Target, a bacterial DUF3630 family protein: MSGLKNILFSDKPGKPLEVDICAVPGWDGFDKLIQFLKNEYSVEIINCIDGPDARRWTLKAEGQEFELRHEDPYGNSLVAPTSASESIVRKIALDLEKRLAHLR

Starting binder, a nanobody (VHH): QVQLQESGGGLVQPGGSLRLSCAASGSVSSDDSMGWYRQTPGNQRELVATIIGGVEIEYADSLKGRFTISRENAENTVYLQMNSLKPEDTAIYYCKYEKENRYGANVQYWGQGTQVTVSS

Predicted complex (target, then binder):
């Protein structure tokens, strides 16, 4: 059994909820995650900032804004910038965890 | 899918000049927006100049014609000519490229920046 998790939650007091999508790394993985979010959650794309080694896209689903981020060399993550957006981020993260588990 | 390469920064004495360059590659068009921003430690990035399609130019008011942005017609390269440099112009200068993506949203691409230091 692999010791690596597909999804890793960072749920520290005083910090925004951050969920690392460990199984979908890289710049191209970010694009696949965007397509997944558009297809399955009909996300509205609010803002897109791409740098040389990072991306930060603001998305909206179910009335809440959240972010998909990429940072070299760490990978891709979902971020809930406010407590109001935590539920949609957790919902998406658990959905991804279930789907990625079925790909084993 | 735009990569930016800035160059031309360095150390210069007050009153001197520098010319910054930003080469854009990838999915680029001469009709897209390009520009320069600058940032000092502890402050937000501030506009220096933008150019759309080679003709639609905007400058930060405070620069009073000391800086000139230009774009080569056949190139996806934008230049910033900086004259009469002052110590307060010391900053990291960033190239920005902005275009509409396939989802209809604007995407801002940023370079890694080039340091300009004006000091005697």
């Amino acid at each position: 059994m692999s010791g690596l998790k597909n999804i890793l939650f960072s749920d520290k007091p005083g910090k925004p909820l951050e969920v690392d999508i460990c199984a979908v790394p890289g710049w191209d993985g970010f694009d696949k995650l965007i397509q997944f979010l558009k297809n399955e959650y009909s996300v509205e794309i609010i803002n897109c900032i791409d740098g040389p080694d990072a991306r930060r896209w603001t998305l909206k689903a179910e009335g809440q804004e959240f972010e998909l981020r990429h940072e070299d060399p760490y990978g891709n993550s979902l971020v809930a910038p406010t407590s109001a957006s935590e539920s949609i981020v957790r919902k998406i993260a658990l959905d991804l965890e279930k789907r990625l588990a079925h790909l084993r | 899918q735009v990569q930016l390469q800035e160059s031309g920064g360095g150390l210069v004495q007050p009153g001197g000049s520098l010319r910054l360059s930003c080469a854009a590659s990838g999915s680029v068009s001469s009709d897209d927006s390009m520009g320069w921003y600058r940032q000092t430690p502890g402050n937000q990035r501030e506009l220096v100049a933008t150019i759309i399609g080679g003709v639609e130019i905007e400058y930060a008011d405070s620069l009073k014609g000391r800086f000139t942005i230009s774009r080569e017609n056949a190139e996806n390269t934008v230049y910033l000519q900086m004259n009469s440099l002052k110590p307060e112009d010391t900053a990291i200068y960033y190239c920005k490229y902005e275009k509409e993506n396939r989802y209809g949203a604007n995407v801002q691409y940023w370079g890694q920046g080039t340091q300009v230091t004006v000091s005697s």

The site combines the target's strand from Ile45 to Asp50, the following loop at Gly51 and Pro52, nearby Trp57, and a helix carrying Ile34, Gln35 and Lys38. Numbering is sequential along each chain, not by an antibody scheme. All structures and binding effects here are computed, and none has been measured.

The nanobody mostly uses CDR3. Its Tyr103 lies against target Ile34, Lys38, Ile45 and Trp57 and hydrogen bonds to Gln35. Along the target strand, binder Ala105 meets Ile45, Val107 covers Cys48 and Asp50, and Tyr109 rests on Asp50. The backbone of binder Gln108 hydrogen bonds to that of Cys48 and Asp50, much as in a β-sheet. In the framework, Trp110 continues this pairing with Asp50, and Gln112 sits against target Pro52.

Each design is built on and compared with the best so far, called the reference.

## Design 1: Asn106Asp

Asn106Asp ranks worse than the starting nanobody. Asn106 only grazes target Cys48, and with aspartate there the complex cannot be modelled reliably. The swap keeps the shape but adds a negative charge and removes a hydrogen bond donor, either of which may be unwelcome beside the strand.

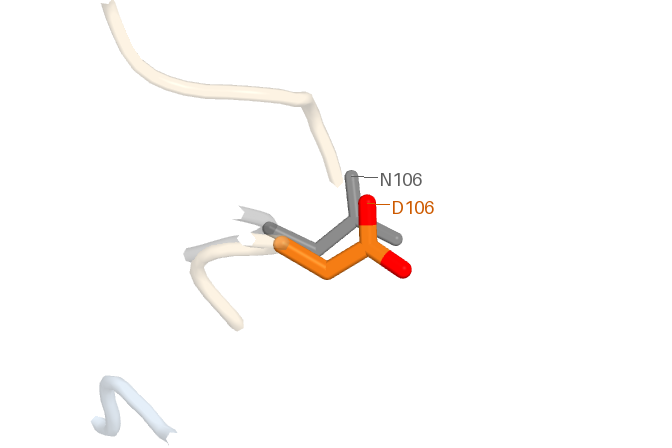
Asn106Asp, with the old side chain gray and the new one orange; target residues, blue in close-ups, are too distant to be drawn here. These views use one predicted model apiece and draw its polar contacts as dashes; the text goes by what most predictions agree on, which may be fewer bonds.

## Design 2: Arg102Glu

Predicted affinity is higher with Arg102Glu, and this design becomes the reference. Arg102 brushes Gln35 on the target helix, while glutamate makes no lasting target contact, so the contacts do not explain the gain. A better charge balance near target Lys38 is one possibility.

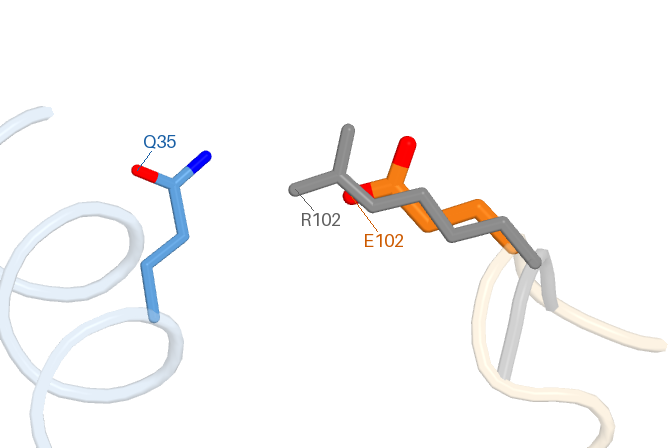
Arg102Glu beside target Gln35.

## Design 3: Tyr103Ile

With Tyr103Ile, the design ranks far worse. Tyrosine spreads its ring against target Ile34, Lys38, Ile45 and Trp57, whereas the variant has no dependable placement. Isoleucine is hydrophobic but shorter and branched, and probably cannot span this patch between helix and strand.

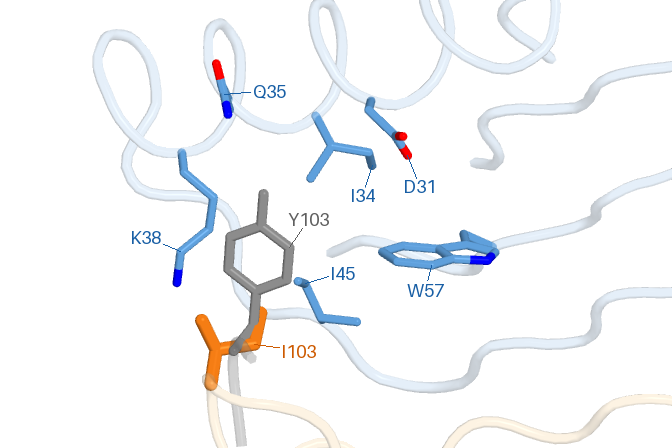
Tyr103Ile laid onto the reference pose, with target Asp31, Ile34, Gln35, Lys38, Ile45 and Trp57.

## Design 4: Asn101Tyr and Tyr103Phe

Combining Asn101Tyr with Tyr103Phe gives much lower predicted affinity. In the reference, Asn101 lightly touches target Cys48 and Trp57, next to the patch under Tyr103. One swap adds bulk and the other removes a hydroxyl. No convincing complex emerges, and this design alone cannot separate their effects.

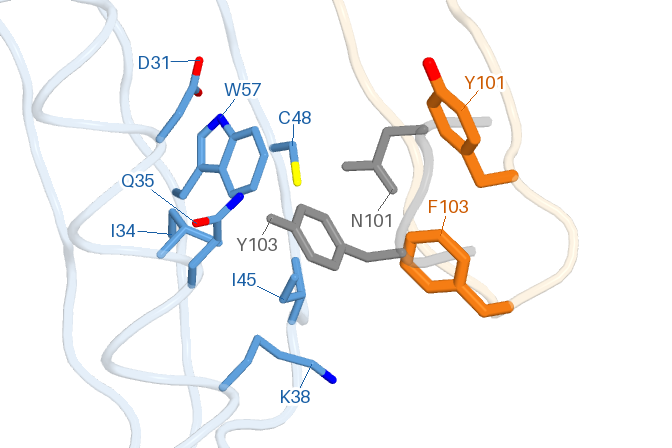
Asn101Tyr and Tyr103Phe on the reference pose, with target Asp31, Ile34, Gln35, Lys38, Ile45, Cys48 and Trp57.

## Design 5: Val107Leu and Gln108Tyr

Val107Leu plus Gln108Tyr ranks far worse. Both swaps fall in the paired stretch, where Val107 leans on target Cys48 and Gln108 bonds through its backbone to Cys48 and Asp50. The variant's placement is uncertain. Larger side chains might disturb the backbone pairing, but neither swap can be singled out.

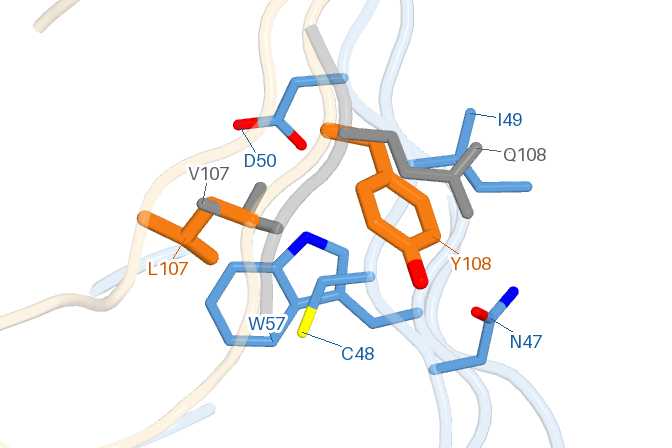
Val107Leu and Gln108Tyr on the reference pose, with target Asn47, Cys48, Ile49, Asp50 and Trp57.

## Design 6: Asn101Val

Predicted affinity is far lower for Asn101Val. Asparagine's faint contact with target Cys48 and Trp57 might seem to invite a hydrophobic residue, yet the valine variant finds no clear binding mode. So little contact hardly explains so large a loss; perhaps the amide helps hold CDR3 in shape.

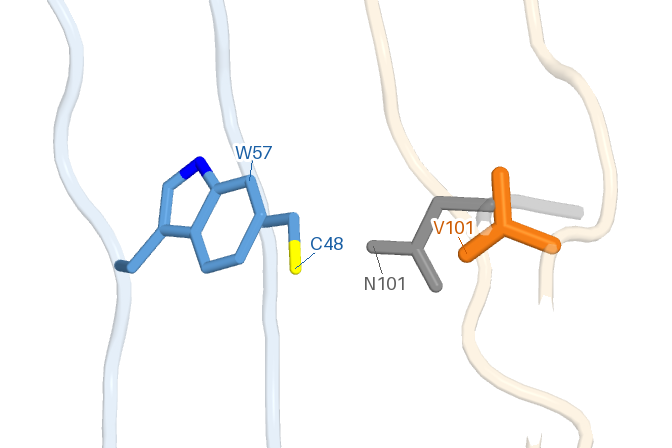
Asn101Val on the reference pose, near target Cys48 and Trp57.

## Design 7: Asn106Pro

Asn106Pro ranks about the same as the reference and is not kept. A glancing contact with target Cys48 becomes a hydrogen bond between backbones, necessarily through proline's carbonyl, since it has no amide hydrogen. The position appears to tolerate a rigid residue, though the bond brings no net predicted gain.

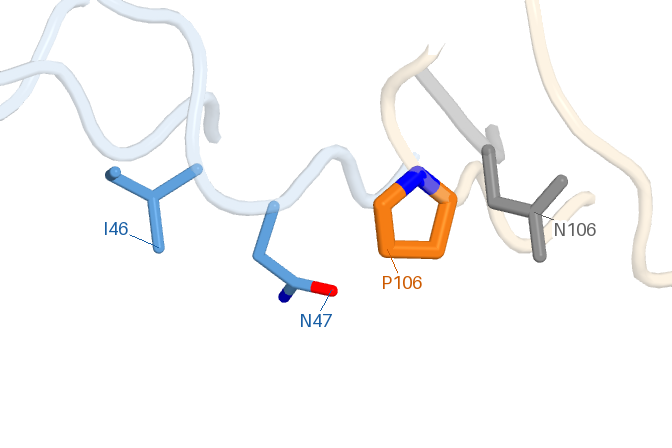
Asn106Pro beside target Ile46 and Asn47.

## Design 8: Tyr103Phe

On its own, Tyr103Phe ranks far worse. Phenylalanine retains the ring that meets target Ile34, Lys38, Ile45 and Trp57, but the complex is no longer well defined. That points to the hydroxyl. Its bond to target Gln35 in the starting model is a plausible reason, although that bond is not evident in the current reference.

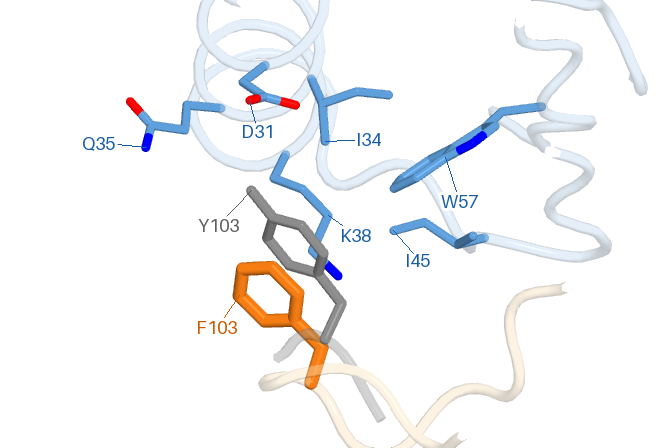
Tyr103Phe on the reference pose, among target Asp31, Ile34, Gln35, Lys38, Ile45 and Trp57.

## Design 9: Asn101Lys

The Asn101Lys swap sharply lowers predicted affinity. A long, charged side chain replaces the small amide bordering target Cys48 and Trp57, and the binder cannot be placed with confidence. Since both lysine and valine fare badly, asparagine's particular size and hydrogen bonding seem to matter.

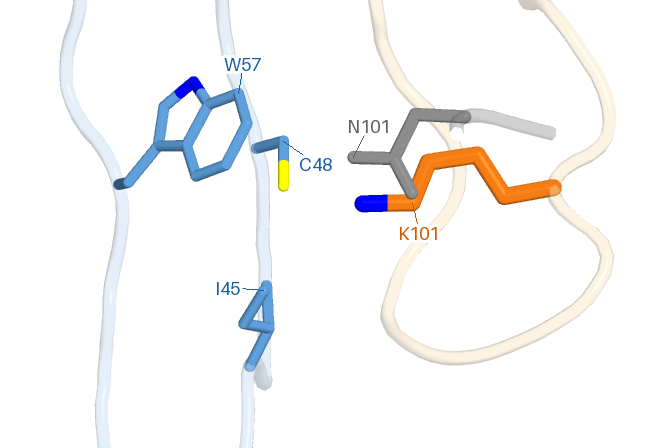
Asn101Lys on the reference pose, with target Ile45, Cys48 and Trp57.

## Design 10: Tyr109Glu

The design carrying Tyr109Glu ranks far worse. Tyr109 rests on target Asp50, and the variant yields no trustworthy complex. Glutamate would put one carboxylate near another, so charge repulsion is a reasonable inference.

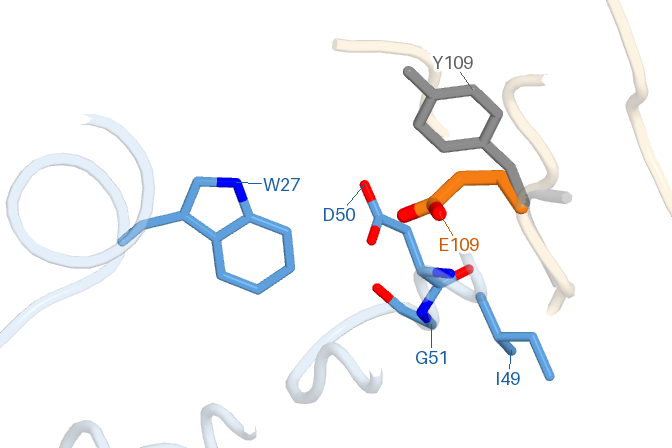
Tyr109Glu on the reference pose, with target Trp27, Ile49, Asp50 and Gly51.

## Design 11: Asn101Tyr and Tyr109Val

Together, Asn101Tyr and Tyr109Val give far lower predicted affinity. They add a ring near target Cys48 and Trp57 and remove one from Asp50, leaving a model too uncertain to read for contacts. Earlier losses at binder position 101 make Asn101Tyr a suspect, but it is not isolated.

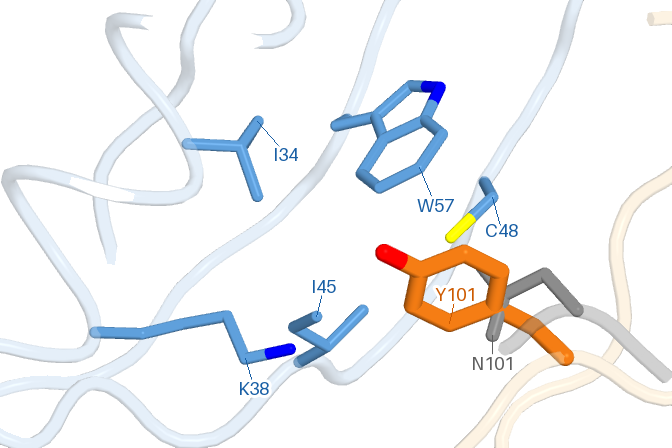
Asn101Tyr with target Ile34, Lys38, Ile45, Cys48 and Trp57.

## Design 12: Tyr103Leu and Tyr109Lys

Tyr103Leu with Tyr109Lys ranks much worse. The binder gives up the ring between the target's helix and strand as well as the ring on Asp50, and its position becomes unclear. Leucine has neither aromaticity nor a hydroxyl, so the loss fits the other swaps at 103, though lysine may contribute.

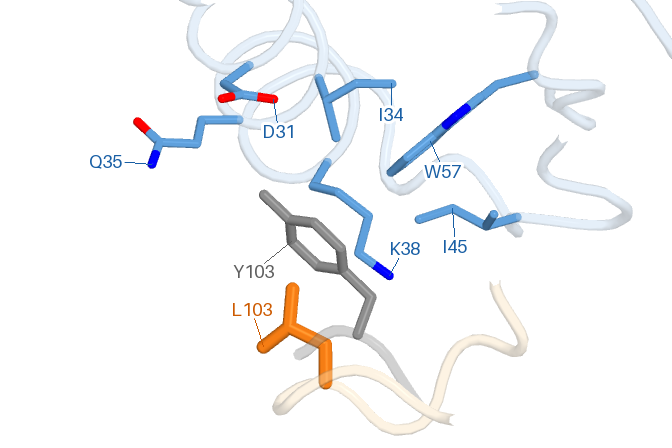
Tyr103Leu on the reference pose, with target Asp31, Ile34, Gln35, Lys38, Ile45 and Trp57.

## Design 13: Ala105Met and Tyr109Lys

Predicted affinity is much lower when Ala105Met accompanies Tyr109Lys. The reference sets Ala105 against target Ile45 and Tyr109 against Asp50; the variant has no reliable fit. Methionine may be too long for a spot where a methyl group already reaches the target, but the second swap clouds that reading.

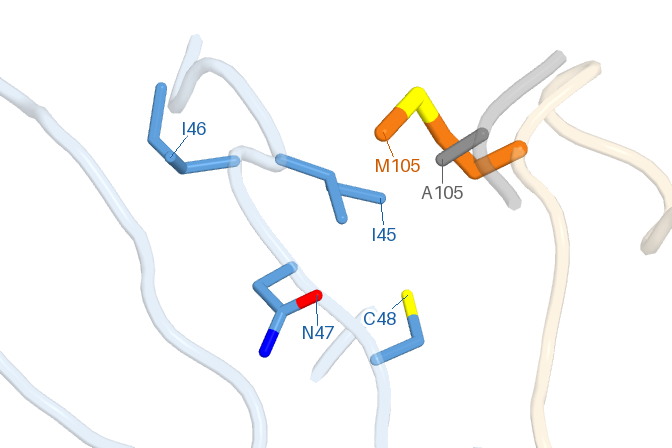
Ala105Met along target Ile45, Ile46, Asn47 and Cys48.

## Design 14: Tyr109Lys

Tyr109Lys alone ranks worse. Lysine lies against target Asp50 as tyrosine does, but no salt bridge appears, so a nearby opposite charge is no guarantee of a gain. The loss is milder than in designs 12 and 13, suggesting that Tyr103Leu and Ala105Met each do further harm there.

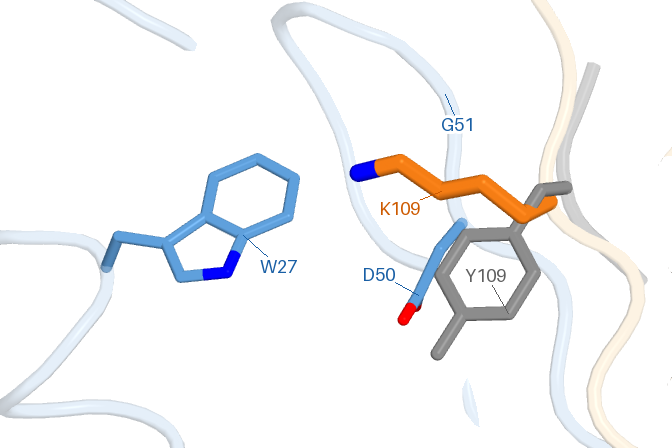
Tyr109Lys with target Trp27, Asp50 and Gly51.

## Design 15: Val107Ile and Tyr109Trp

Pairing Val107Ile with Tyr109Trp lowers predicted affinity. Ile107 keeps the contact with target Cys48 and reaches Trp57, Trp109 stays on Asp50, and binder Asn106 gains a backbone hydrogen bond to Cys48. These added contacts do not account for the loss. The bulky indole may carry a cost they do not reveal.

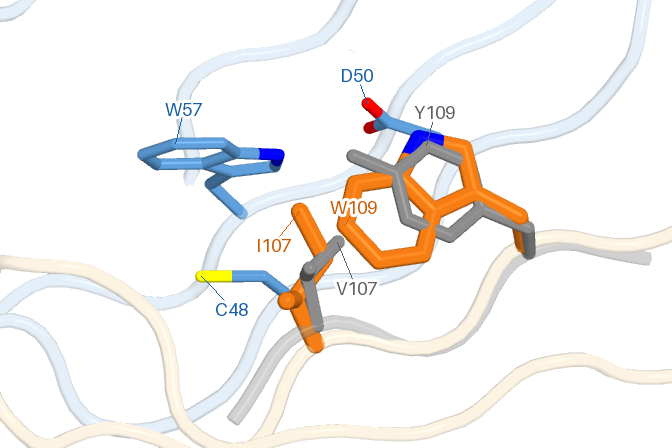
Val107Ile and Tyr109Trp with target Cys48, Asp50 and Trp57.

## Design 16: Val107Ile and Tyr109Val

Val107Ile with Tyr109Val ranks better, and both swaps join Arg102Glu in the new reference. Ile107 sits on target Cys48 as valine did, while Val109 only skims Asp50. This design differs from the previous one solely at 109, so valine is favored over tryptophan there. A small, uncharged residue with a preference for strands may suit this stretch, although the gain over the old reference belongs to the pair.

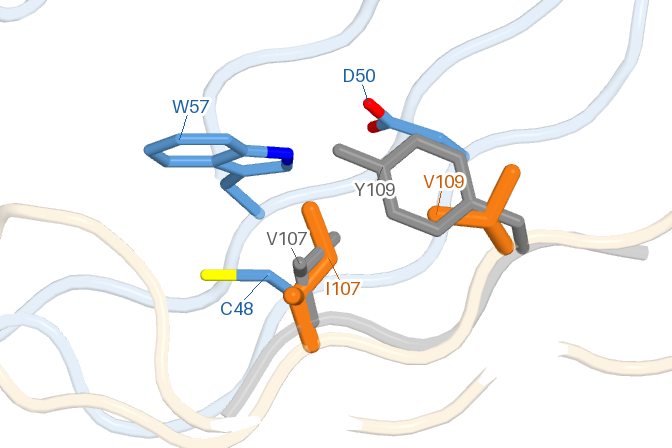
Val107Ile and Tyr109Val with target Cys48, Asp50 and Trp57.

## Design 17: Ile107Pro

Predicted affinity is far lower after Ile107Pro. Isoleucine covers target Cys48, whereas the proline variant settles into no credible arrangement. Proline restricts the backbone and probably distorts the strand just before binder Gln108 pairs with the target, even though it is tolerated at 106.

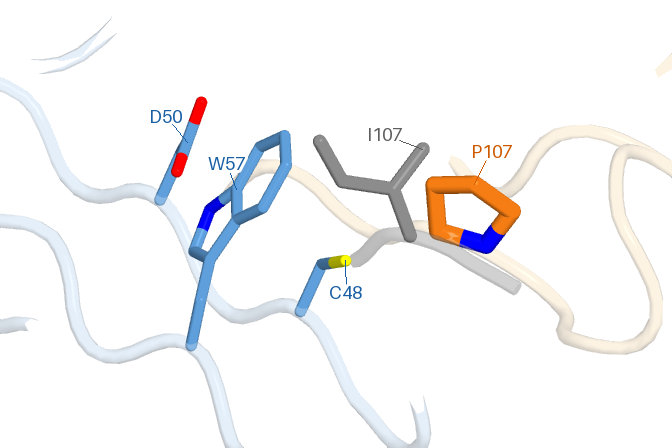
Ile107Pro on the reference pose, with target Cys48, Asp50 and Trp57.

## Design 18: Ile107His

Ile107His ranks better and becomes the reference. Histidine keeps the contact with target Cys48, extends to Asp50 and Trp57, and hydrogen bonds to Asp50. Its flat, polar ring likely suits a spot with both nonpolar surface and a carboxylate. Elsewhere, binder Tyr103 loses contact with target Ile34.

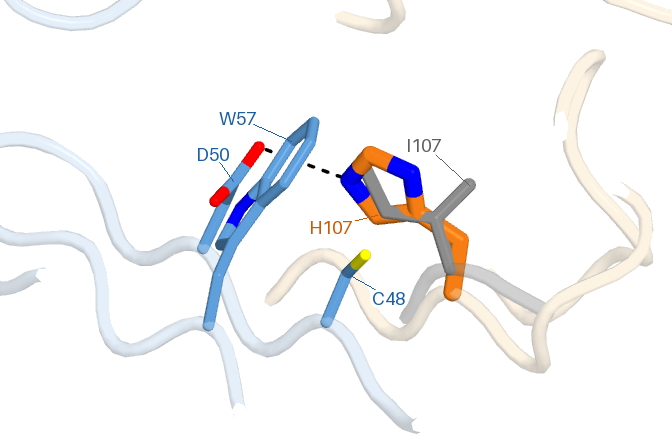
Ile107His with target Cys48, Asp50 and Trp57.

## What the predictions favor

The best design overall is design 18, which carries Arg102Glu, Val107His and Tyr109Val relative to the start and ranks far better than it.

Its sequence: QVQLQESGGGLVQPGGSLRLSCAASGSVSSDDSMGWYRQTPGNQRELVATIIGGVEIEYADSLKGRFTISRENAENTVYLQMNSLKPEDTAIYYCKYEKENEYGANHQVWGQGTQVTVSS

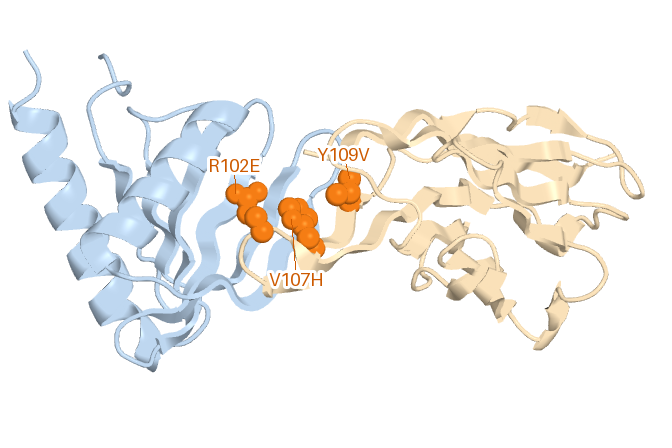
The final complex, with the target pale blue, the binder pale orange and the side chains changed from the start as orange spheres.

In this confidently modelled complex, the target's strand takes a backbone partner: binder Asn106, Gln108 and Trp110 pair along Cys48 and Asp50. Asn106 also hydrogen bonds to target Asn47, Ala105 meets Ile45, and Gln112 rests on Pro52.

Around that pairing, the predictions favor rings that can also hydrogen bond. Binder position 103 wants tyrosine, which lies on target Lys38, Ile45 and Trp57 and bonds to Gln35. Position 107 does best with histidine, across Cys48, Asp50 and Trp57. The favored supporting residues on the binder are asparagine at 101, glutamate at 102, a small alanine at 105 and, alongside the change at 107, a compact valine at 109.

The predictions argue against replacing Asn101 or Tyr103, even with phenylalanine for the latter, and against aspartate at 106, proline at 107 or either charge at 109. Extra bulk at 105, 108 or 109 also looks risky, though that evidence comes only from combined swaps.